# Minibinder variants against an MmcQ/YjbR family protein

The target is an MmcQ/YjbR family DNA-binding protein from Eubacteriales.

Target sequence: MNATAKEVMEYCLTKKDAYIEYPFGEIPIVFKVRKKIFAELYPNPEDYKITLKCDMVLADFYREQYPSIVVRGYHCPPVQQPYRNTIWIDRINKEILFDMIDHSFLQVIKSLPKREQIDFSEYL

Starting binder sequence: MSDDEREAQIAELRVAGEAFLAERPDFVAGYTPGQIEYMMDDLLGDEEPAQNPEDLFDALEWLARQ

Structure prediction before any mutation:
């Protein structure tokens, strides 16, 4: 696994109550909080990508700002794709990538029942 | 929408999705029960537009063709 992917995995695991699953074996590596996915890492050699959840307007903005680097979440069904971006992790500034991870985690937290969101107040 | 109303909506969609998959044994046979649960859990998020049976079924059919 390349160094950027290791850093990305470590960063995802800094999120409160984050855990990993391997639903299909080696690919993807899935990061969850409270049973919901906030990141899917595709560790294909020489082609490392991550799929993240994103507000639809912001998702479109990132795709326009970083063409060929940030694309629609094409691994997901069409109904989900406006709310998903797939990013080539070796081709983008790490600070921007970590901001996208932060946003994805927050989108997931905001989707939880309100009674569960109180456990994540530090992110809200 | 209250937490209870949201949970009820998700439960109804899950039942509909399970019934839909029951009509597609070839698709279901290609996955473990845990993989089916993973896909269903992903599609039934409150933050996505899959909030009705039609969107859920379209997504499941798309996955079946991949």
């Amino acid at each position: 696994m390349n160094a950027t992917a290791k850093e990305v995995m470590e960063y995802c695991l800094t999120k409160k109550d984050a855990y990993i699953e391997y639903p299909f074996g080696e690919i993807p590596i899935v990061f969850k909080v409270r049973k919901k996915i906030f990141a899917e890492l595709y560790p294909n050699p020489e082609d490392y990508k991550i799929t993240l959840k994103c507000d639809m307007v912001l998702a479109d903005f990132y795709r326009e700002q970083y063409p060929s680097i940030v694309v629609r979440g094409y691994h997901c069904p069409p109904v989900q794709q406006p709310y998903r971006n797939t990013i080539w992790i070796d081709r983008i500034n790490k600070e921007i990538l970590f901001d996208m991870i932060d946003h994805s985690f927050l989108q997931v937290i905001k989707s939880l029942p309100k009674r569960e969101q109180i456990d994540f107040s530090e992110y809200l | 929408m209250s937490d209870d109303e949201r949970e009820a909506q998700i439960a109804e969609l899950r039942v509909a999705g399970e019934a839909f998959l029951a009509e597609r044994p070839d698709f279901v046979a290609g996955y473990t029960p845990g993989q089916i649960e993973y896909m269903m859990d992903d599609l039934l998020g409150d933050e996505e537009p899959a909030q009705n049976p039609e969107d859920l079924f379209d997504a499941l059919e798309w996955l079946a063709r991949q």

All structures and outcomes here are computed predictions, not measurements, and real binding may differ.

## Y38->F

Y38->F, in binder helix 3, improves the modelled interface, and this mutant becomes the parent for the next change. The ring stays against target P23, F24, V30 and I37, giving up contact with K32 and a hydrogen bond to E40. Burying a hydroxyl in this largely nonpolar patch probably costs more than that bond repays.

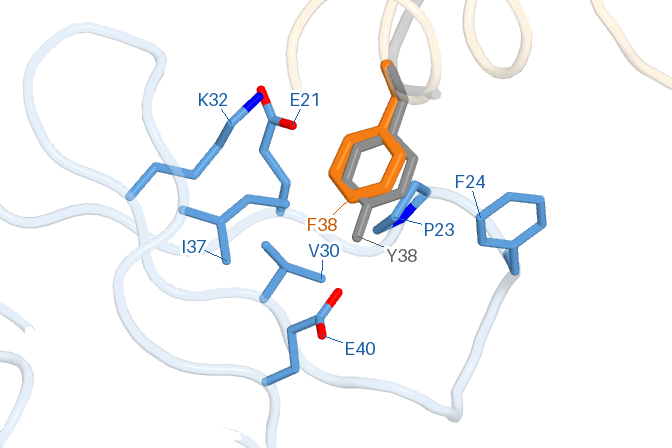
Y38->F, with the old side chain gray, the new one orange and target residues, including P23, F24, V30 and I37, blue. Throughout, dashed lines are the polar contacts of just the one model drawn; the text goes by what most predictions agree on, which may be fewer bonds.

## F20->W

F20->W, in helix 1, scores level with the parent and is set aside. Neither ring makes a lasting contact with the target. Binder R6 gains a hydrogen bond to the backbone of target S111, with no evident benefit.

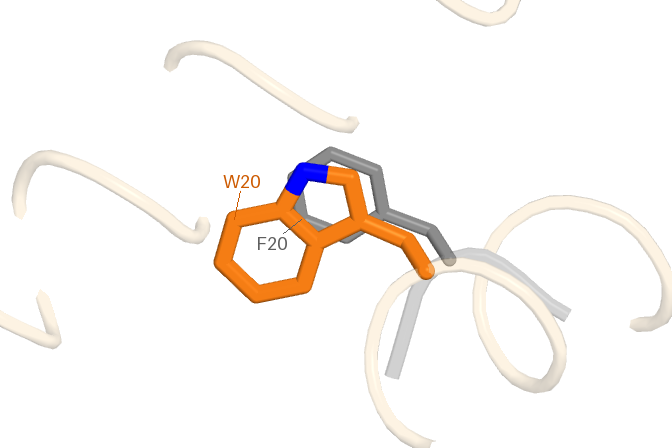
F20->W, with no target residue near enough to draw.

## E7->M + E47->D

Together, E7->M and E47->D give a predicted loss. In helix 1, methionine drops the salt bridge to target R115, and binder D3 loses contact with target P113 and K114. In the binder's loop, D47 still touches target S111 and adds a salt bridge to K53, apparently too little to compensate.

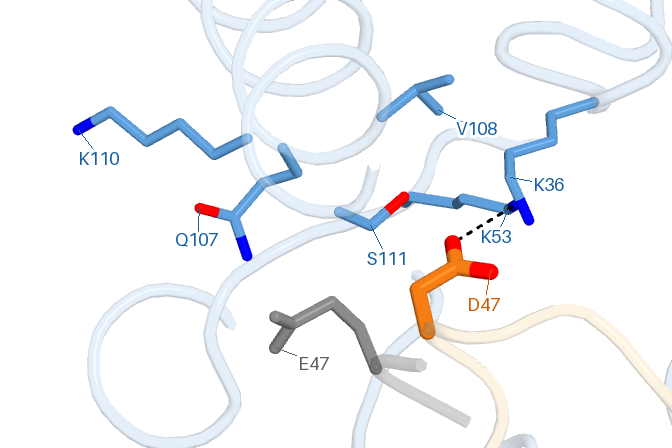
E47->D among target residues including K53, V108 and S111.

## P49->Q

P49->Q, in the loop before helix 4, leaves the prediction essentially unchanged, so the parent stays. Glutamine retains proline's contacts with target V79 and Y83, though not Q80. The salt bridge from binder D42 to target R84 also goes, suggesting that it is dispensable.

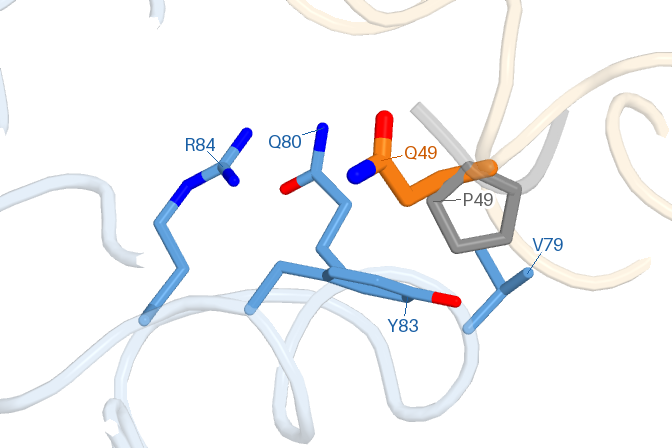
P49->Q beside target V79, Q80, Y83 and R84.

## L44->F + L63->E

The modelled interface deteriorates sharply with L44->F + L63->E. The new ring in helix 3 only grazes target K36. In helix 4, glutamate lies against target P77 as leucine did, putting a charge on a nonpolar ring, while binder D42 ends up near the like-charged target E40. Either mismatch could contribute, and the two changes cannot be separated.

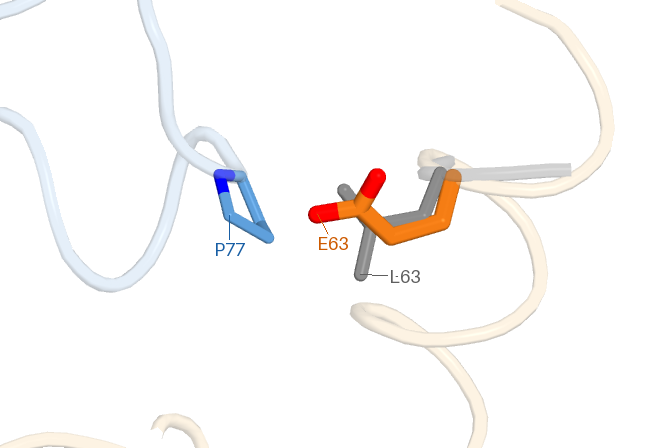
L63->E next to target P77.

## D4->E

D4->E, in helix 1, makes no appreciable difference and is not kept. Aspartate only brushes target R115, and the longer glutamate finds no stable partner. Binder D3 stops packing against that arginine, at little apparent cost.

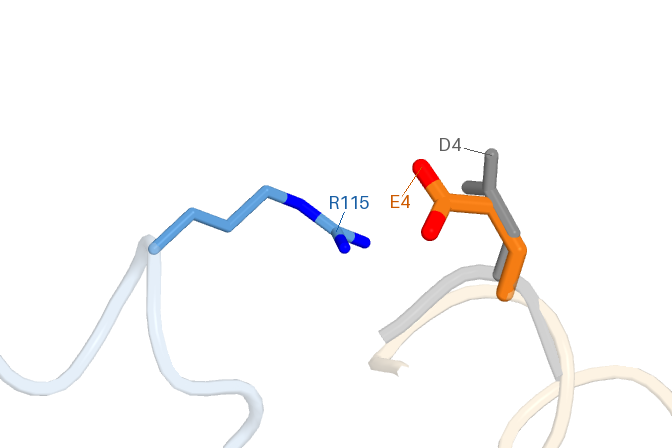
D4->E near target R115.

## M39->E + W62->M

The M39->E + W62->M mutant scores far below the parent. It cannot be placed reliably on the target, so only the old contacts offer clues. Binder M39, in helix 3, skims target F24, whereas W62, in helix 4, covers target H75, C76, P77 and P78. Losing that broad ring is a plausible cause, though the new charge may also matter.

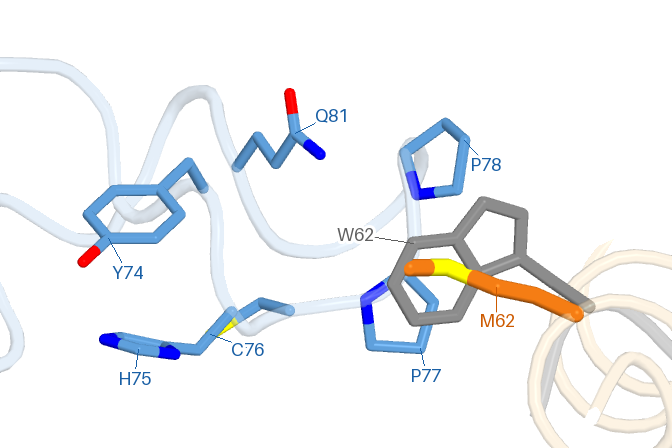
W62->M with target Y74 through P78 and Q81.

## F38->R + E47->Y

A large predicted loss follows F38->R + E47->Y. Arginine keeps only target P23 from the patch that phenylalanine covered, and the loop tyrosine meets target V79 where glutamate met S111. Binder D42 also loses target R84. A charged group seems ill suited to the nonpolar patch, but the tyrosine may share the blame.

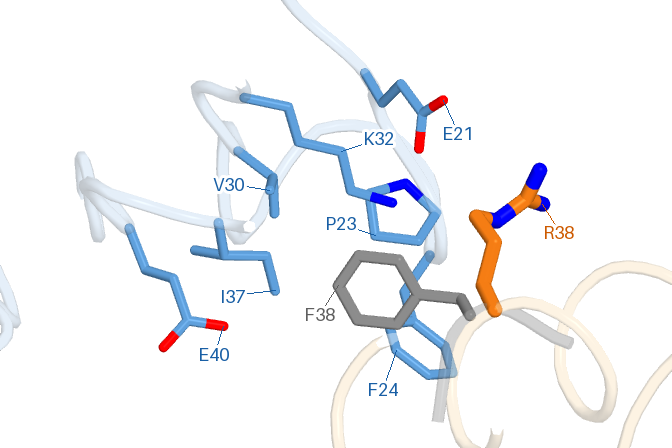
F38->R with target residues including P23, F24, V30, K32 and I37.

## P49->I + A59->L

Combining P49->I with A59->L makes the modelled interface much worse. Isoleucine keeps target V79 and Q80 but loses Y83, while leucine in helix 4 reaches V79 as well as P77. Binder W62 loses target H75, binder L63 leaves target P77, and binder D42 parts from target R84. The added bulk may be levering helix 4 away.

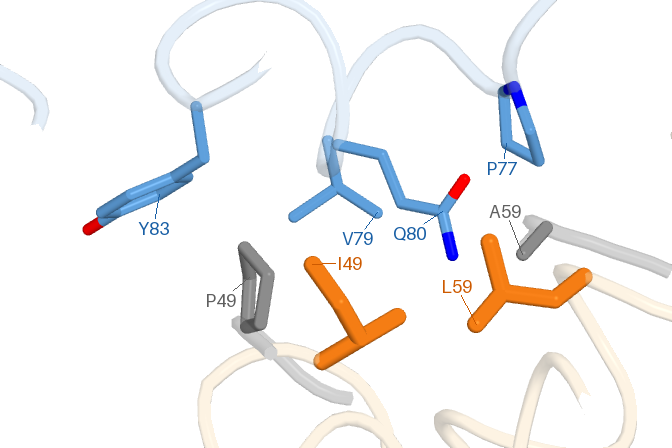
P49->I + A59->L beside target P77, V79, Q80 and Y83.

## F38->S

F38->S scores below the parent. Serine hydrogen-bonds to target K32 but gives up all the ring's packing. Binder D42 trades target R84 for a salt bridge to K53 and a hydrogen bond to Q80. These polar links apparently cannot replace the burial of nonpolar surface.

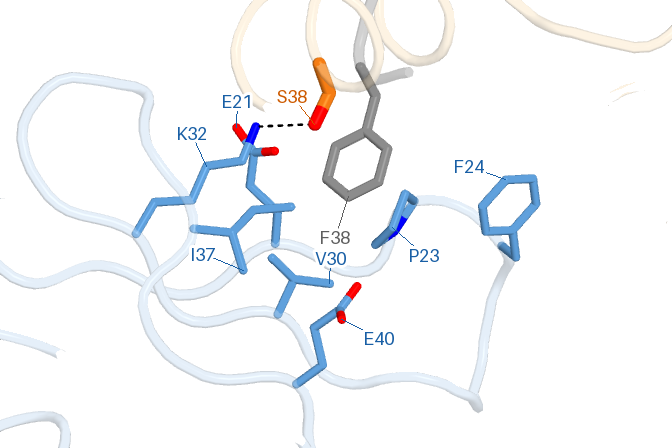
F38->S with target residues including F24, V30, K32 and I37.

## E48->W

E48->W, in the loop, is neutral in the prediction and is left behind. Glutamate has no settled contact, whereas tryptophan rests on target V79 and Y83. Neighbouring binder P49 loses target Q80, so the new packing may simply offset the old.

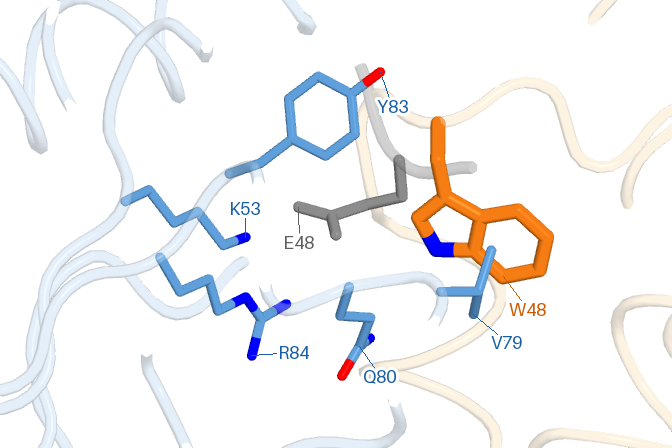
E48->W near target residues including V79, Q80 and Y83.

## W62->V

W62->V alone brings a large predicted loss. Valine still touches target P77 and P78 but no longer reaches H75 or C76, which suggests that this stretch needs the breadth of the indole ring. Elsewhere, binder D3 loses its packing and backbone hydrogen bond with target R115.

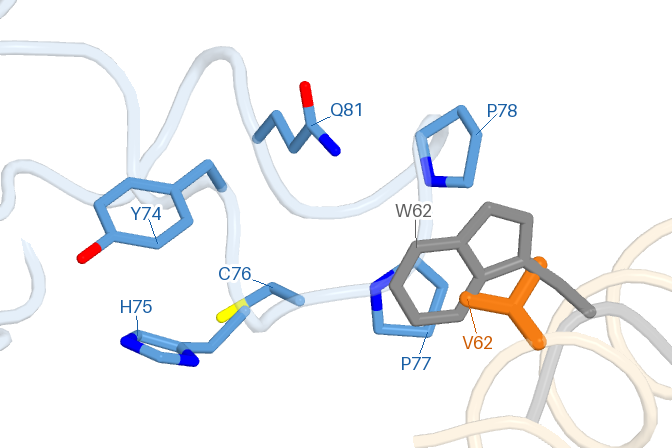
W62->V with target Y74 through P78 and Q81.

## Q35->Y + D42->E

With Q35->Y + D42->E, both in helix 3, the modelled interface deteriorates badly. Tyrosine stays on target F24 but lacks glutamine's hydrogen bond to the P23 backbone. Glutamate keeps target I37 and pairs with K53 instead of R84, coming close to the negative E40. Binder Y31 and F38 lose target F24 and V30 respectively, so the pair seems to unsettle the surrounding packing.

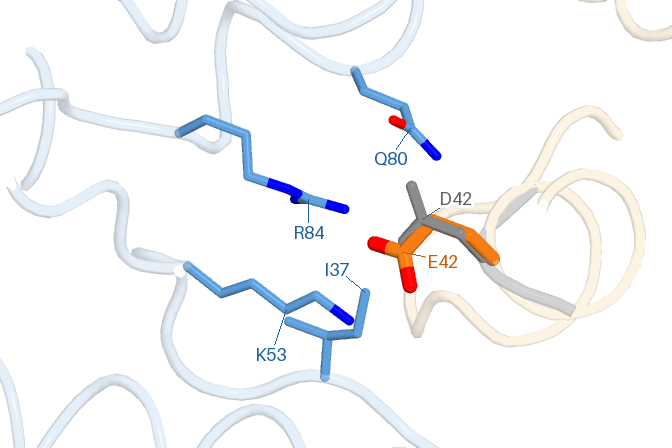
D42->E among target I37, K53, Q80 and R84.

## E7->W + P49->L

The E7->W + P49->L mutant falls below the parent. Tryptophan forfeits the salt bridge to target R115 without finding another contact, and binder D3 loosens its hold on that arginine. Leucine retains only target V79. As with methionine, removing the acid at position 7 accompanies a loss, though neither mutant isolates it.

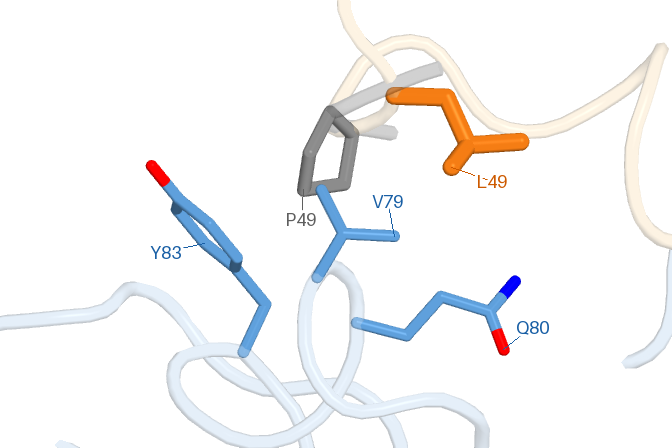
P49->L beside target V79, Q80 and Y83.

## G45->K

G45->K, at the end of helix 3, gives a predicted loss. A glancing contact with target K36 becomes a backbone hydrogen bond, and binder E47 gains target K53 and V108. However, binder D3 loses packing against target K114 and R115 and its bond to the R115 backbone, which may outweigh the local gains.

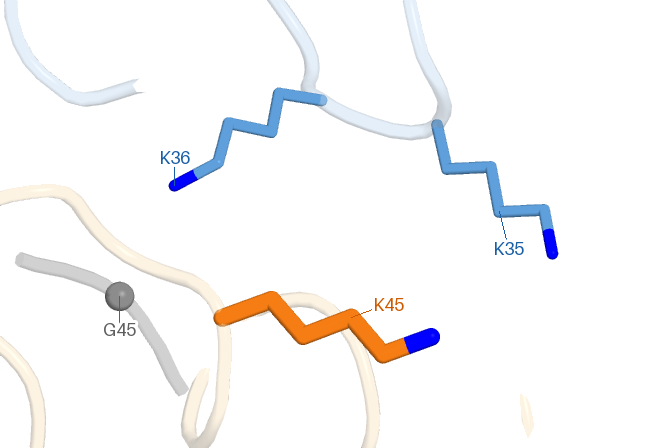
G45->K next to target K35 and K36.

## P49->T

P49->T gives a predicted gain and becomes the new parent. Threonine leaves target V79 and Y83 but stays against Q80 and hydrogen-bonds to it. Binder D46 and E48 now also meet target Q80, with E48 covering target V79, while binder D42 releases target R84. A small polar residue in place of rigid proline plausibly lets the whole loop settle closer.

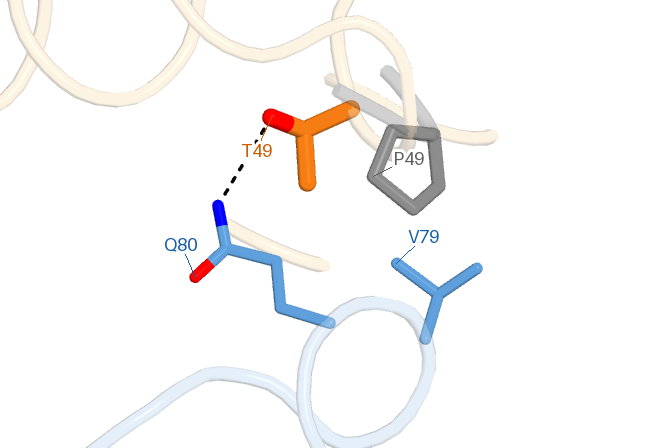
P49->T beside target V79 and Q80, with the old binder superimposed on the new pose.

## Y31->F

Y31->F, in the loop before helix 3, scores about even with the parent, so tyrosine stays. Either ring lies against target F24, and the hydroxyl appears to matter little here, unlike at position 38.

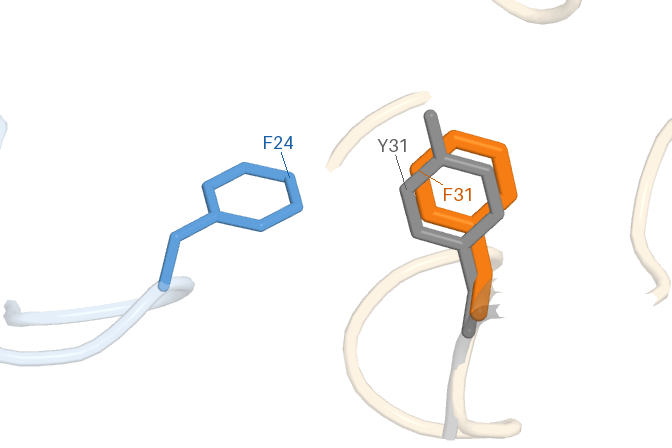
Y31->F against target F24.

## E7->D + F27->L

The modelled interface improves with E7->D + F27->L, and both changes are kept. The shorter acid preserves the salt bridge to target R115, while position 27, in helix 2, has no consistent target contact before or after. The contacts do not explain the gain or show which change supplies it.

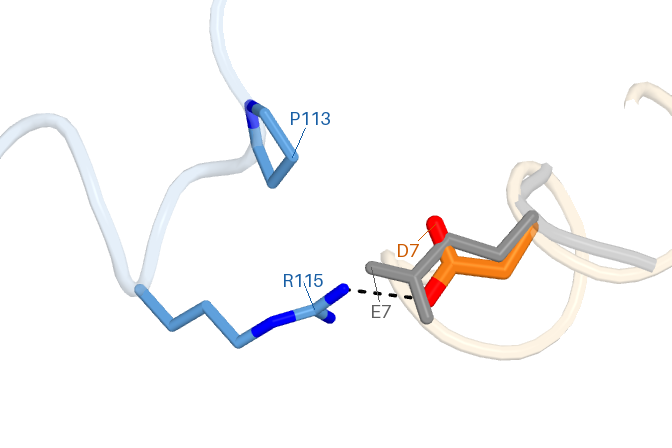
E7->D near target P113 and R115.

## E7->D + F27->L + Y38->F + P49->T

The best design of the series carries these four changes. It scores far above the starting binder, and its interface is predicted with confidence.

Final binder sequence: MSDDERDAQIAELRVAGEAFLAERPDLVAGYTPGQIEFMMDDLLGDEETAQNPEDLFDALEWLARQ

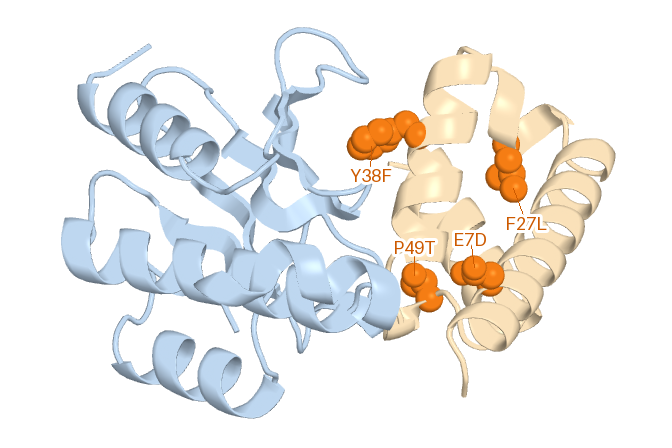
The final complex, with the target pale blue, the binder pale orange and the side chains changed from the start as orange spheres.

## What this target wants from a binder

The predictions favor two aromatic anchors. Phenylalanine at binder position 38 covers target P23, F24, V30 and I37, and does better than tyrosine or serine. Beside it, a ring at 31 and glutamine at 35 meet target F24. Tryptophan at 62 spans target H75 through P78, with the binder's small A59 and nonpolar L63 alongside on target P77.

Around these anchors, the favored contacts are more polar. Acids at binder positions 3, 4 and 7 pair with target R115. Threonine at 49 hydrogen-bonds to target Q80, in a loop where binder D46 pairs with target R84 and binder E48 lies over target V79 and Y83.

The predictions argue most directly against shrinking either anchor or putting lysine at 45. Paired changes also caution against charge at 38 or 63, extra bulk at 59, losing the acid at 7, and enlarging 35 and 42 together. Added contacts bring no reliable predicted gain when they displace existing ones.